Client: The target is a C-type lysozyme inhibitor domain-containing protein from Fluviicola, possibly just one domain of it.

Target sequence: MKKNVLALLSILFLFSCGNNDSVFKKNRNMEFNCENDFKVHFKESTTITNSDSTTTISVSVKSKNLNEEYIMQQVRAASGVKYATKDGKFIFWEHQGEFSFGTEDSTYCLCE

Starting nanobody, numbered sequentially along the chain: EVQLVESGGGLVQAGGSLRLSCVASGITLRNNQNAWYRQPPGNERDWVATIWRSTLWYADSVKGRFTVSRDNAKNTLYLQMNSLEPEDTATYYCWDVSDGIWGQGTLVTVSS

Modelled complex:
């Protein structure tokens, strides 16, 4: 009697072993010294919960006249890797081995 | 040739509605970040709305009155503008963040 109940519980545990509460976090950070005394910190944070993945990208920019954090997403680009704010106003773009920060109308700085 | 062509602008009385269209050629809007901006007379361009995949974002000043959408089969971005106010008077621009392309603009005039 108890053997059969224990076997059923083991089978139920195997069906439930798709643990639904696991959380995994991973961060990627890059720091840049850019032209015109800009300093840029790129941070990509990925959280994986039960096979769902959420990625947040922040680009922190500091200069004489700017001290802002921009939440960006990676967007499709014809070349390189482009990150843009929701409004598309601010761009952080890797293109041909260089990073740049600015707007589409105006590059504020090139970064190494 | 790559271009974005806006249409649907015109003169409308306060409280009225307009639908703007932006037809893309030479690029594909699917999977791109697309935005609407507007430039009031004598002022800088202001962000209005963005579509990125299935996500929609709006400036606070237009939230609840304007709706951005995209028809991928027609390669066309739309802006439905309801409850128009004189402060909505501007040239409206279509902006493809991914490929870095602006449209030429369409003028919307909202009279009292």
């Amino acid at each position: 009697m108890k053997k059969n109940v224990l076997a059923l519980l083991s089978i139920l545990f195997l069906f439930s072993c798709g643990n639904n509460d696991s959380v995994f976090k991973k961060n990627r950070n890059m720091e840049f010294n850019c032209e015109n005394d800009f300093k840029v910190h790129f941070k990509e944070s990925t959280t994986i919960t039960n096979s769902d993945s959420t990625t947040t990208i922040s680009v922190s920019v500091k200069s004489k006249n700017l001290n802002e954090e921009y939440i960006m997403q990676q967007v499709r680009a014809a070349s390189g890797v482009k990150y843009a704010t929701k409004d598309g106003k601010f761009i952080f773009w890797e293109h041909q081995g260089e990073f740049s920060f600015g707007t589409e109308d105006s590059t504020y700085c090139l970064c190494e | 040739e790559v271009q974005l062509v806006e249409s649907g602008g015109g003169l409308v009385q306060a409280g009225g509605s307009l639908r703007l269209s932006c037809v893309a050629s030479g690029i594909t809007l699917r999977n791109n970040q697309n935005a609407w901006y507007r430039q009031p007379p004598g002022n800088e361009r202001d962000w209005v709305a963005t579509i990125w995949r299935s996500t929609l974002w709006y400036a606070d000043s237009v939230k609840g009155r304007f709706t951005v959408s995209r028809d991928n089969a027609k390669n066309t971005l739309y802006l439905q503008m309801n409850s128009l106010e004189p402060e909505d008077t501007a040239t409206y621009y279509c902006w493809d963040v991914s490929d870095g392309i602006w449209g030429q603009g369409t003028l919307v005039t909202v009279s009292s």

Consultant: All structures and binding outcomes here are computed predictions, with no experimental measurement behind them.

Client: Does W95K, in the binder's CDR3, increase binding, decrease it or leave it unchanged?

Consultant: Predicted binding decreases sharply. W95 hydrogen-bonds to the backbone of target G88 and rests against target E104. Lysine could in principle pair with that glutamate, but the variant has no reliable docking arrangement. The broad ring probably supplies support this interface needs, so W95 stays.

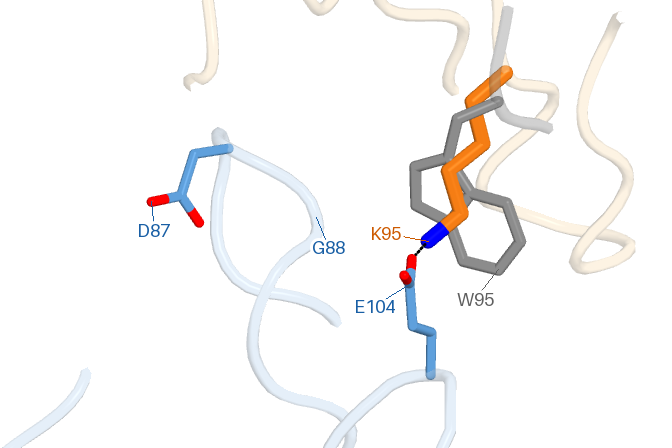
W95K beside target D87, G88 and E104, with the old side chain gray, the new one orange and target residues blue. In every panel, a dashed line is a polar contact in that particular model; the text counts only contacts that most of the models share.

Client: If we introduce Q33M in CDR1, should we expect improvement?

Consultant: Yes, improvement is expected. Q33 touches target V75 and hydrogen-bonds to target Q73 and the backbone of T85 and K86. Methionine gives up those bonds and lies against Q73 and V75, while binder W47 gains contact with K86. A flexible nonpolar chain may suit this patch better than an amide, which is costly to pull out of water. Q33M enters the parent sequence.

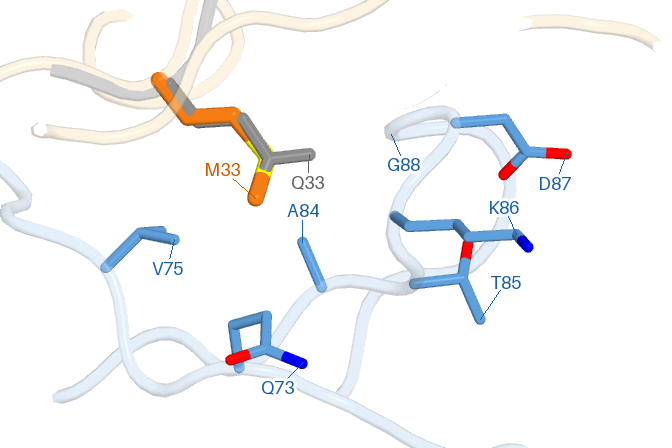
Q33M among target Q73, V75 and A84 through G88.

Client: Would swapping the parent sequence for the S98T variant, in CDR3, improve our hit?

Consultant: No, it is a predicted setback. S98 hydrogen-bonds to the backbone of target R76. Threonine instead presses against V75 and R76 and bonds to target K82 through its backbone, while binder V97 loses its own backbone bond to K82. The extra methyl group may nudge the loop out of place. We keep serine.

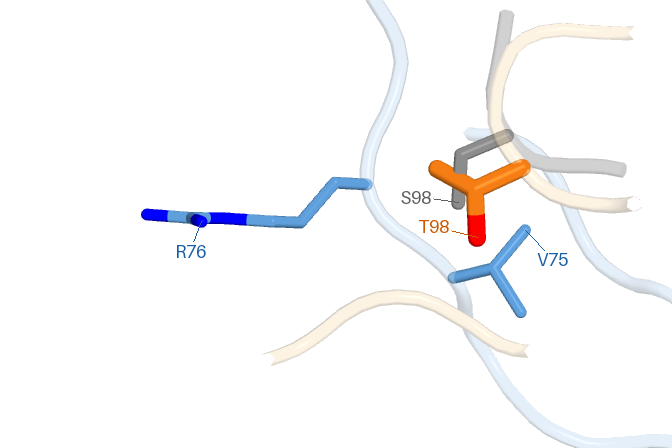
S98T next to target V75 and R76.

Client: Does D99Y, also in CDR3, improve, impair or maintain binding?

Consultant: It likely maintains it. D99 forms a salt bridge with target R76. Tyrosine hydrogen-bonds to that arginine and leans on target A77 and A78, though binder N32 loses its bond to R76. The new surface contact may offset the losses, and the parent sequence stands.

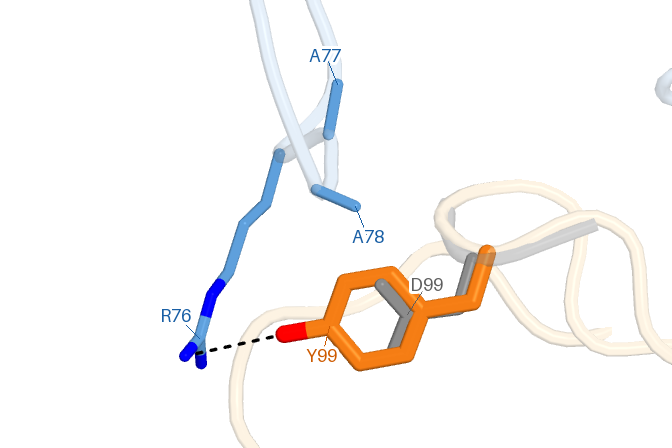
D99Y with target R76, A77 and A78.

Client: Does the N32R variant, in CDR1, outperform the parent sequence?

Consultant: No, it is predicted to underperform. N32 hydrogen-bonds to target R76, whereas arginine finds no lasting partner. The binder's D99 salt bridge to R76 and its V97 backbone bond to K82 also disappear. Placing a positive charge beside the target's arginine probably unsettles the area, so we leave it out.

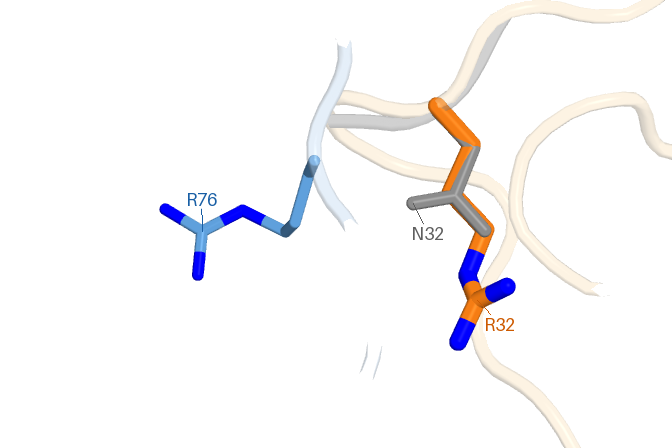
N32R near target R76.

Client: How would you classify T50N in CDR2 together with S98N in CDR3?

Consultant: As a large decrease in predicted binding. In the parent sequence, T50 touches target K86 and hydrogen-bonds to its backbone, while S98 bonds to the backbone of R76. With both asparagines, the complex cannot be placed with confidence. Longer side chains may miss those close backbone partners, but neither mutation can be singled out, and neither is kept.

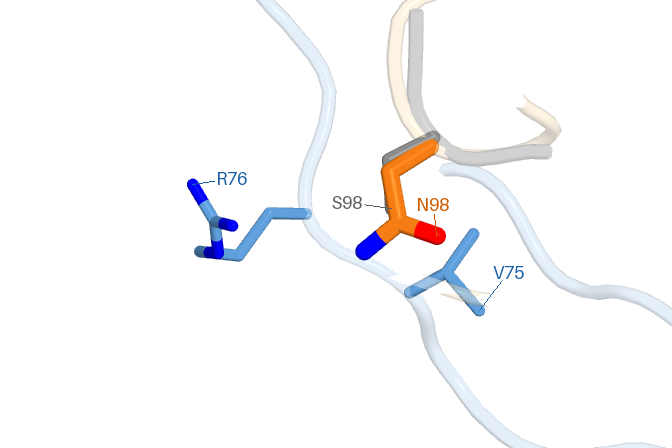
S98N beside target V75 and R76.

Client: Should we expect a better binder from N31D in CDR1 plus D99N in CDR3?

Consultant: No, expect no meaningful change. Binder residue 31 only grazes target R76 in either form. N99 gives up the salt bridge to R76 and merely brushes A78. As with D99Y, that bridge seems dispensable here, although the new acid at 31 could be compensating. The parent sequence stays.

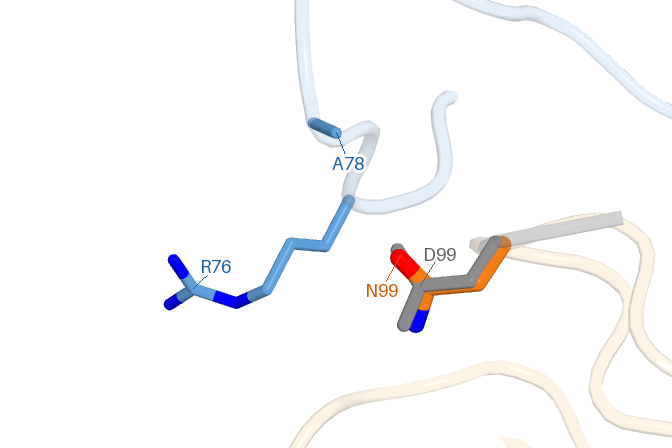
D99N with target R76 and A78.

Client: Would moving to M33R with S98T improve our hit?

Consultant: No, the prediction is a major setback. M33 lies against target Q73 and V75, and S98 bonds to the R76 backbone, but the variant yields no dependable pose. S98T alone does less harm, suggesting that arginine adds to the damage, perhaps by putting charge against valine and near target K86. Both are dropped.

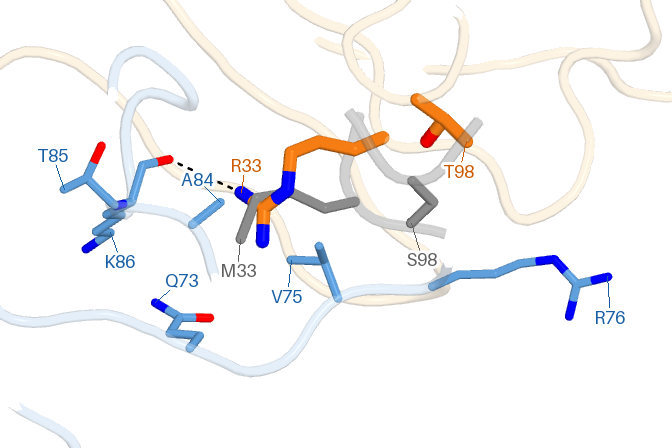
M33R and S98T among target Q73, V75, R76, A84, T85 and K86.

Client: What is your estimate for N32G combined with T50R?

Consultant: It likely impairs binding severely. The model gives no trustworthy complex. Glycine removes the side chain that bonds to target R76, and arginine puts a long, positive group where threonine fits against target K86. Either could be responsible, and we keep neither.

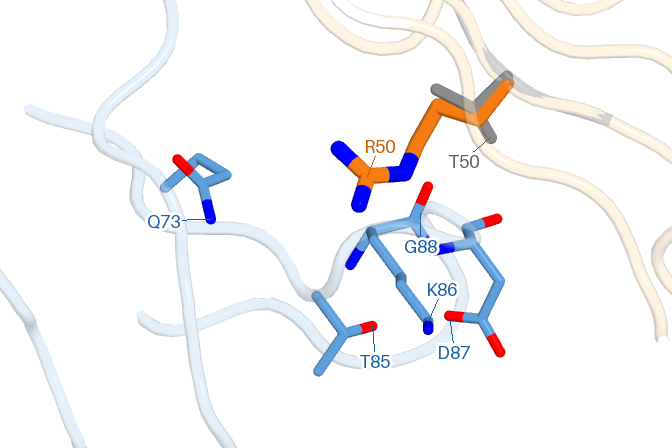
T50R, with the variant laid onto the earlier design's pose, near target Q73 and T85 through G88.

Client: Does the variant with M33N and W95Y outperform the parent sequence?

Consultant: No, it is predicted to underperform badly, with its placement on the target uncertain. Asparagine is shorter and more polar than the methionine covering target Q73 and V75, and tyrosine is smaller than the tryptophan against target E104. Thinner packing at both sites is a plausible cause, though their shares are unknown. The parent sequence is retained.

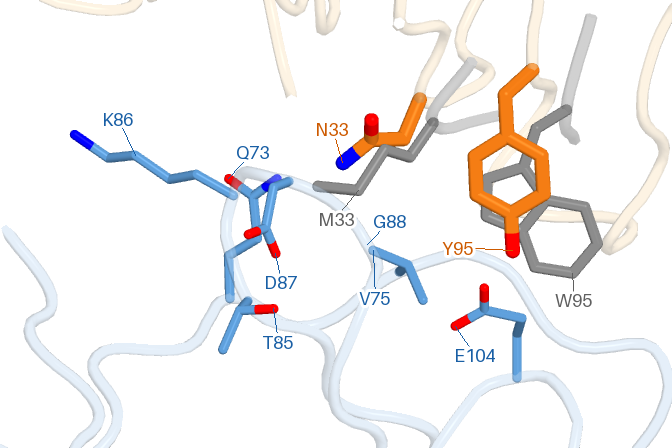
M33N and W95Y with target Q73, V75, T85 through G88 and E104.

Client: Is binding increased, decreased or unchanged by N32D in CDR1 with W52Y in CDR2?

Consultant: Increased, by prediction. N32's hydrogen bond to target R76 becomes a salt bridge with close packing. W52 rests on target Q73 and V75, while tyrosine keeps Q73 and adds a hydrogen bond to the Q74 backbone. Binder M33 also reaches K86, although V97 loses its backbone bond to K82. An acid complements arginine and a hydroxyl suits an exposed backbone, so either mutation or both may help. Both join the parent sequence.

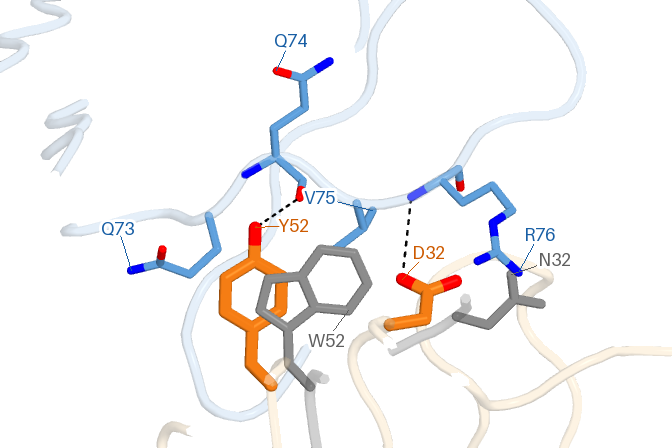
W52Y and N32D beside target Q73, Q74, V75 and R76.

Client: If we introduce T28Y and R30P in CDR1, should the binder improve?

Consultant: No meaningful change is expected. T28 has only a glancing contact with target R76, and Y28 makes no persistent one. Residue 30 has no stable target contact as arginine or proline. These side chains seem peripheral, and the mutations are not carried forward.

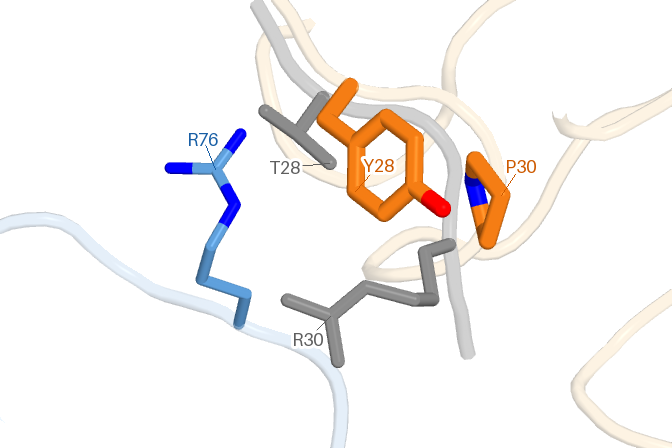
T28Y and R30P near target R76.

Client: Would swapping the parent sequence for the S98G variant improve our hit?

Consultant: Yes, it is a predicted improvement. Glycine loses serine's contact with target R76 and the hydrogen bond to its backbone, but keeps the main-chain bond to K82. Binder framework residue W102 gains a hydrogen bond to target E104. Having no side chain may let CDR3 settle more comfortably, which also fits the decline with threonine. S98G goes into the parent sequence.

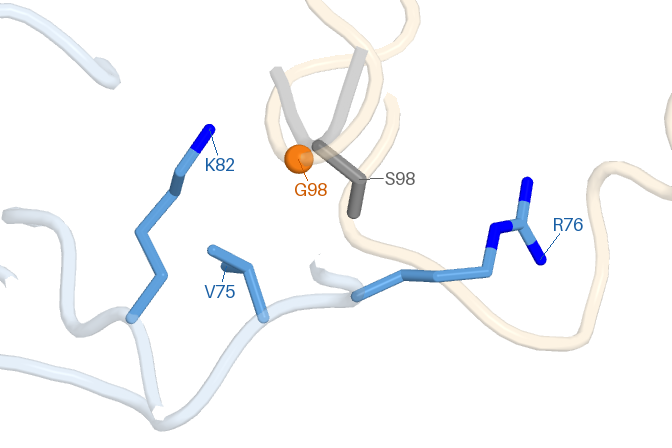
S98G with target V75, R76 and K82.

Client: On this parent sequence, does W95K improve, impair or maintain binding?

Consultant: It likely maintains it. W95 lies against target G88 and E104, while lysine forms a salt bridge with E104, and binder D99 gains packing against R76. The same mutation is very damaging in the starting design, so the mutations adopted since probably make the interface less dependent on the ring. With no clear gain, W95 remains.

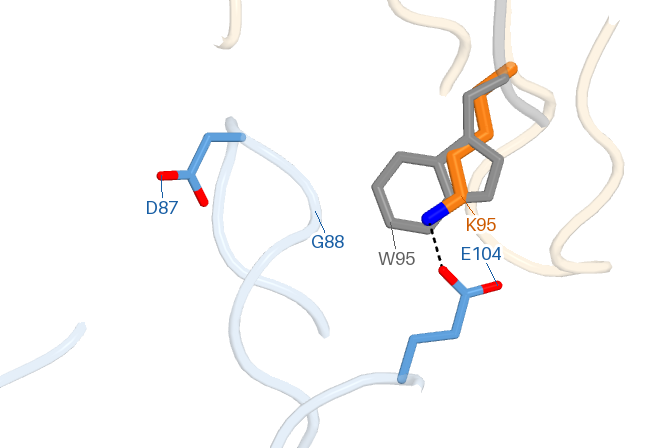
W95K beside target D87, G88 and E104.

Client: Does the G98K variant outperform the parent sequence?

Consultant: No, it underperforms by a wide margin in the prediction. Lysine lies along target R76 and A77 and loses glycine's backbone bond to K82. Binder Y52, W95 and V97 gain contacts with V75, G88 and K82 respectively. However, binder T28 loses its backbone bond to R76, and D32 loses its packing on that arginine and its bond to the R76 backbone. Bulk and positive charge probably disturb CDR1's hold on R76, so glycine stays.

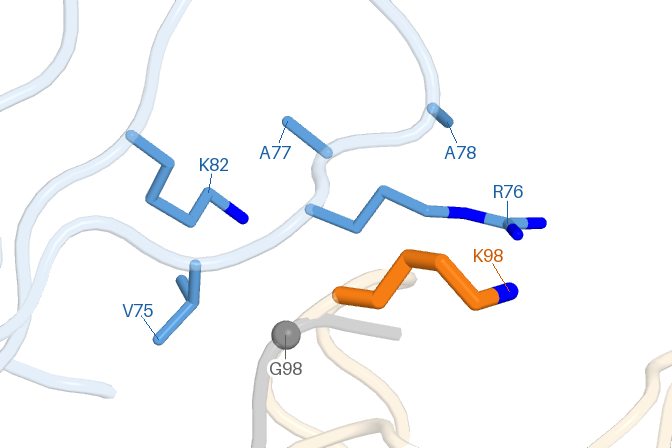
G98K among target V75, R76, A77, A78 and K82.

Client: How would you classify I27P in CDR1 with G98R?

Consultant: Predicted binding is greatly decreased. I27 only skims target R76, and proline has no consistent contact. R98 keeps the backbone bond to K82 and lies against R76 and A77, but R76 loses its salt bridges with binder D96 and D99 and its bond to the T28 backbone. The resemblance to G98K points to arginine, although proline may contribute. Neither is adopted.

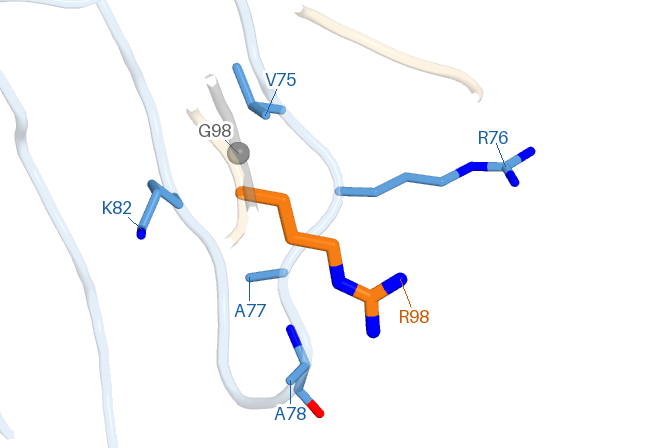
G98R among target V75, R76, A77, A78 and K82.

Client: Which design is best overall, and what does this target want?

Consultant: The best carries N32D, Q33M, W52Y and S98G. Its modelled interface is confident, and it is predicted to bind far better than the start.

Final sequence: EVQLVESGGGLVQAGGSLRLSCVASGITLRNDMNAWYRQPPGNERDWVATIYRSTLWYADSVKGRFTVSRDNAKNTLYLQMNSLEPEDTATYYCWDVGDGIWGQGTLVTVSS

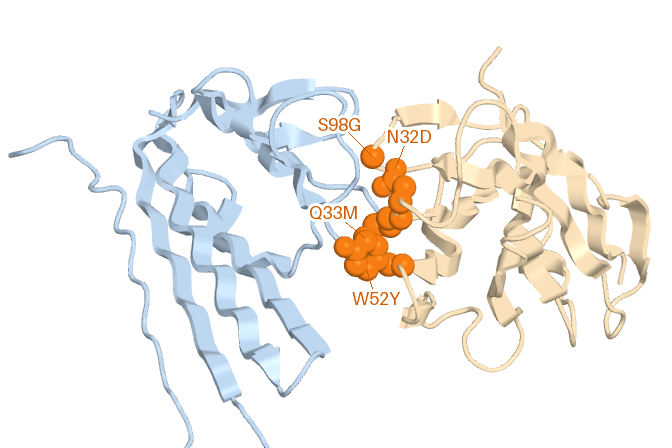
The whole final complex, with the target pale blue, the binder pale orange and side chains that differ from the start as orange spheres.

Consultant: The predictions favor acidic partners around the target's loop residue R76, supplied by binder D32, D96 and D99, although 99 appears replaceable. They favor glycine at binder 98, whose backbone bonds to K82 on a target strand.

Across the target's loop residues Q73, V75, T85 and K86, they favor flexible, nonpolar methionine at binder 33. Beside it, aromatic Y52 meets Q73 and bonds to the Q74 backbone, though its benefit is seen only together with D32. Small, polar T50 and aromatic Y37, W47 and W57 hold the target's K86 and D87, but their individual importance is untested. Near target G88 and E104, tryptophan is the safer choice at binder 95, with lysine tolerated only in the improved design.

The predictions argue against positive charge at binder 32 or 98, against larger side chains at 98, and probably against charge at 33. Side chains at 28, 30 and 31 appear to matter little.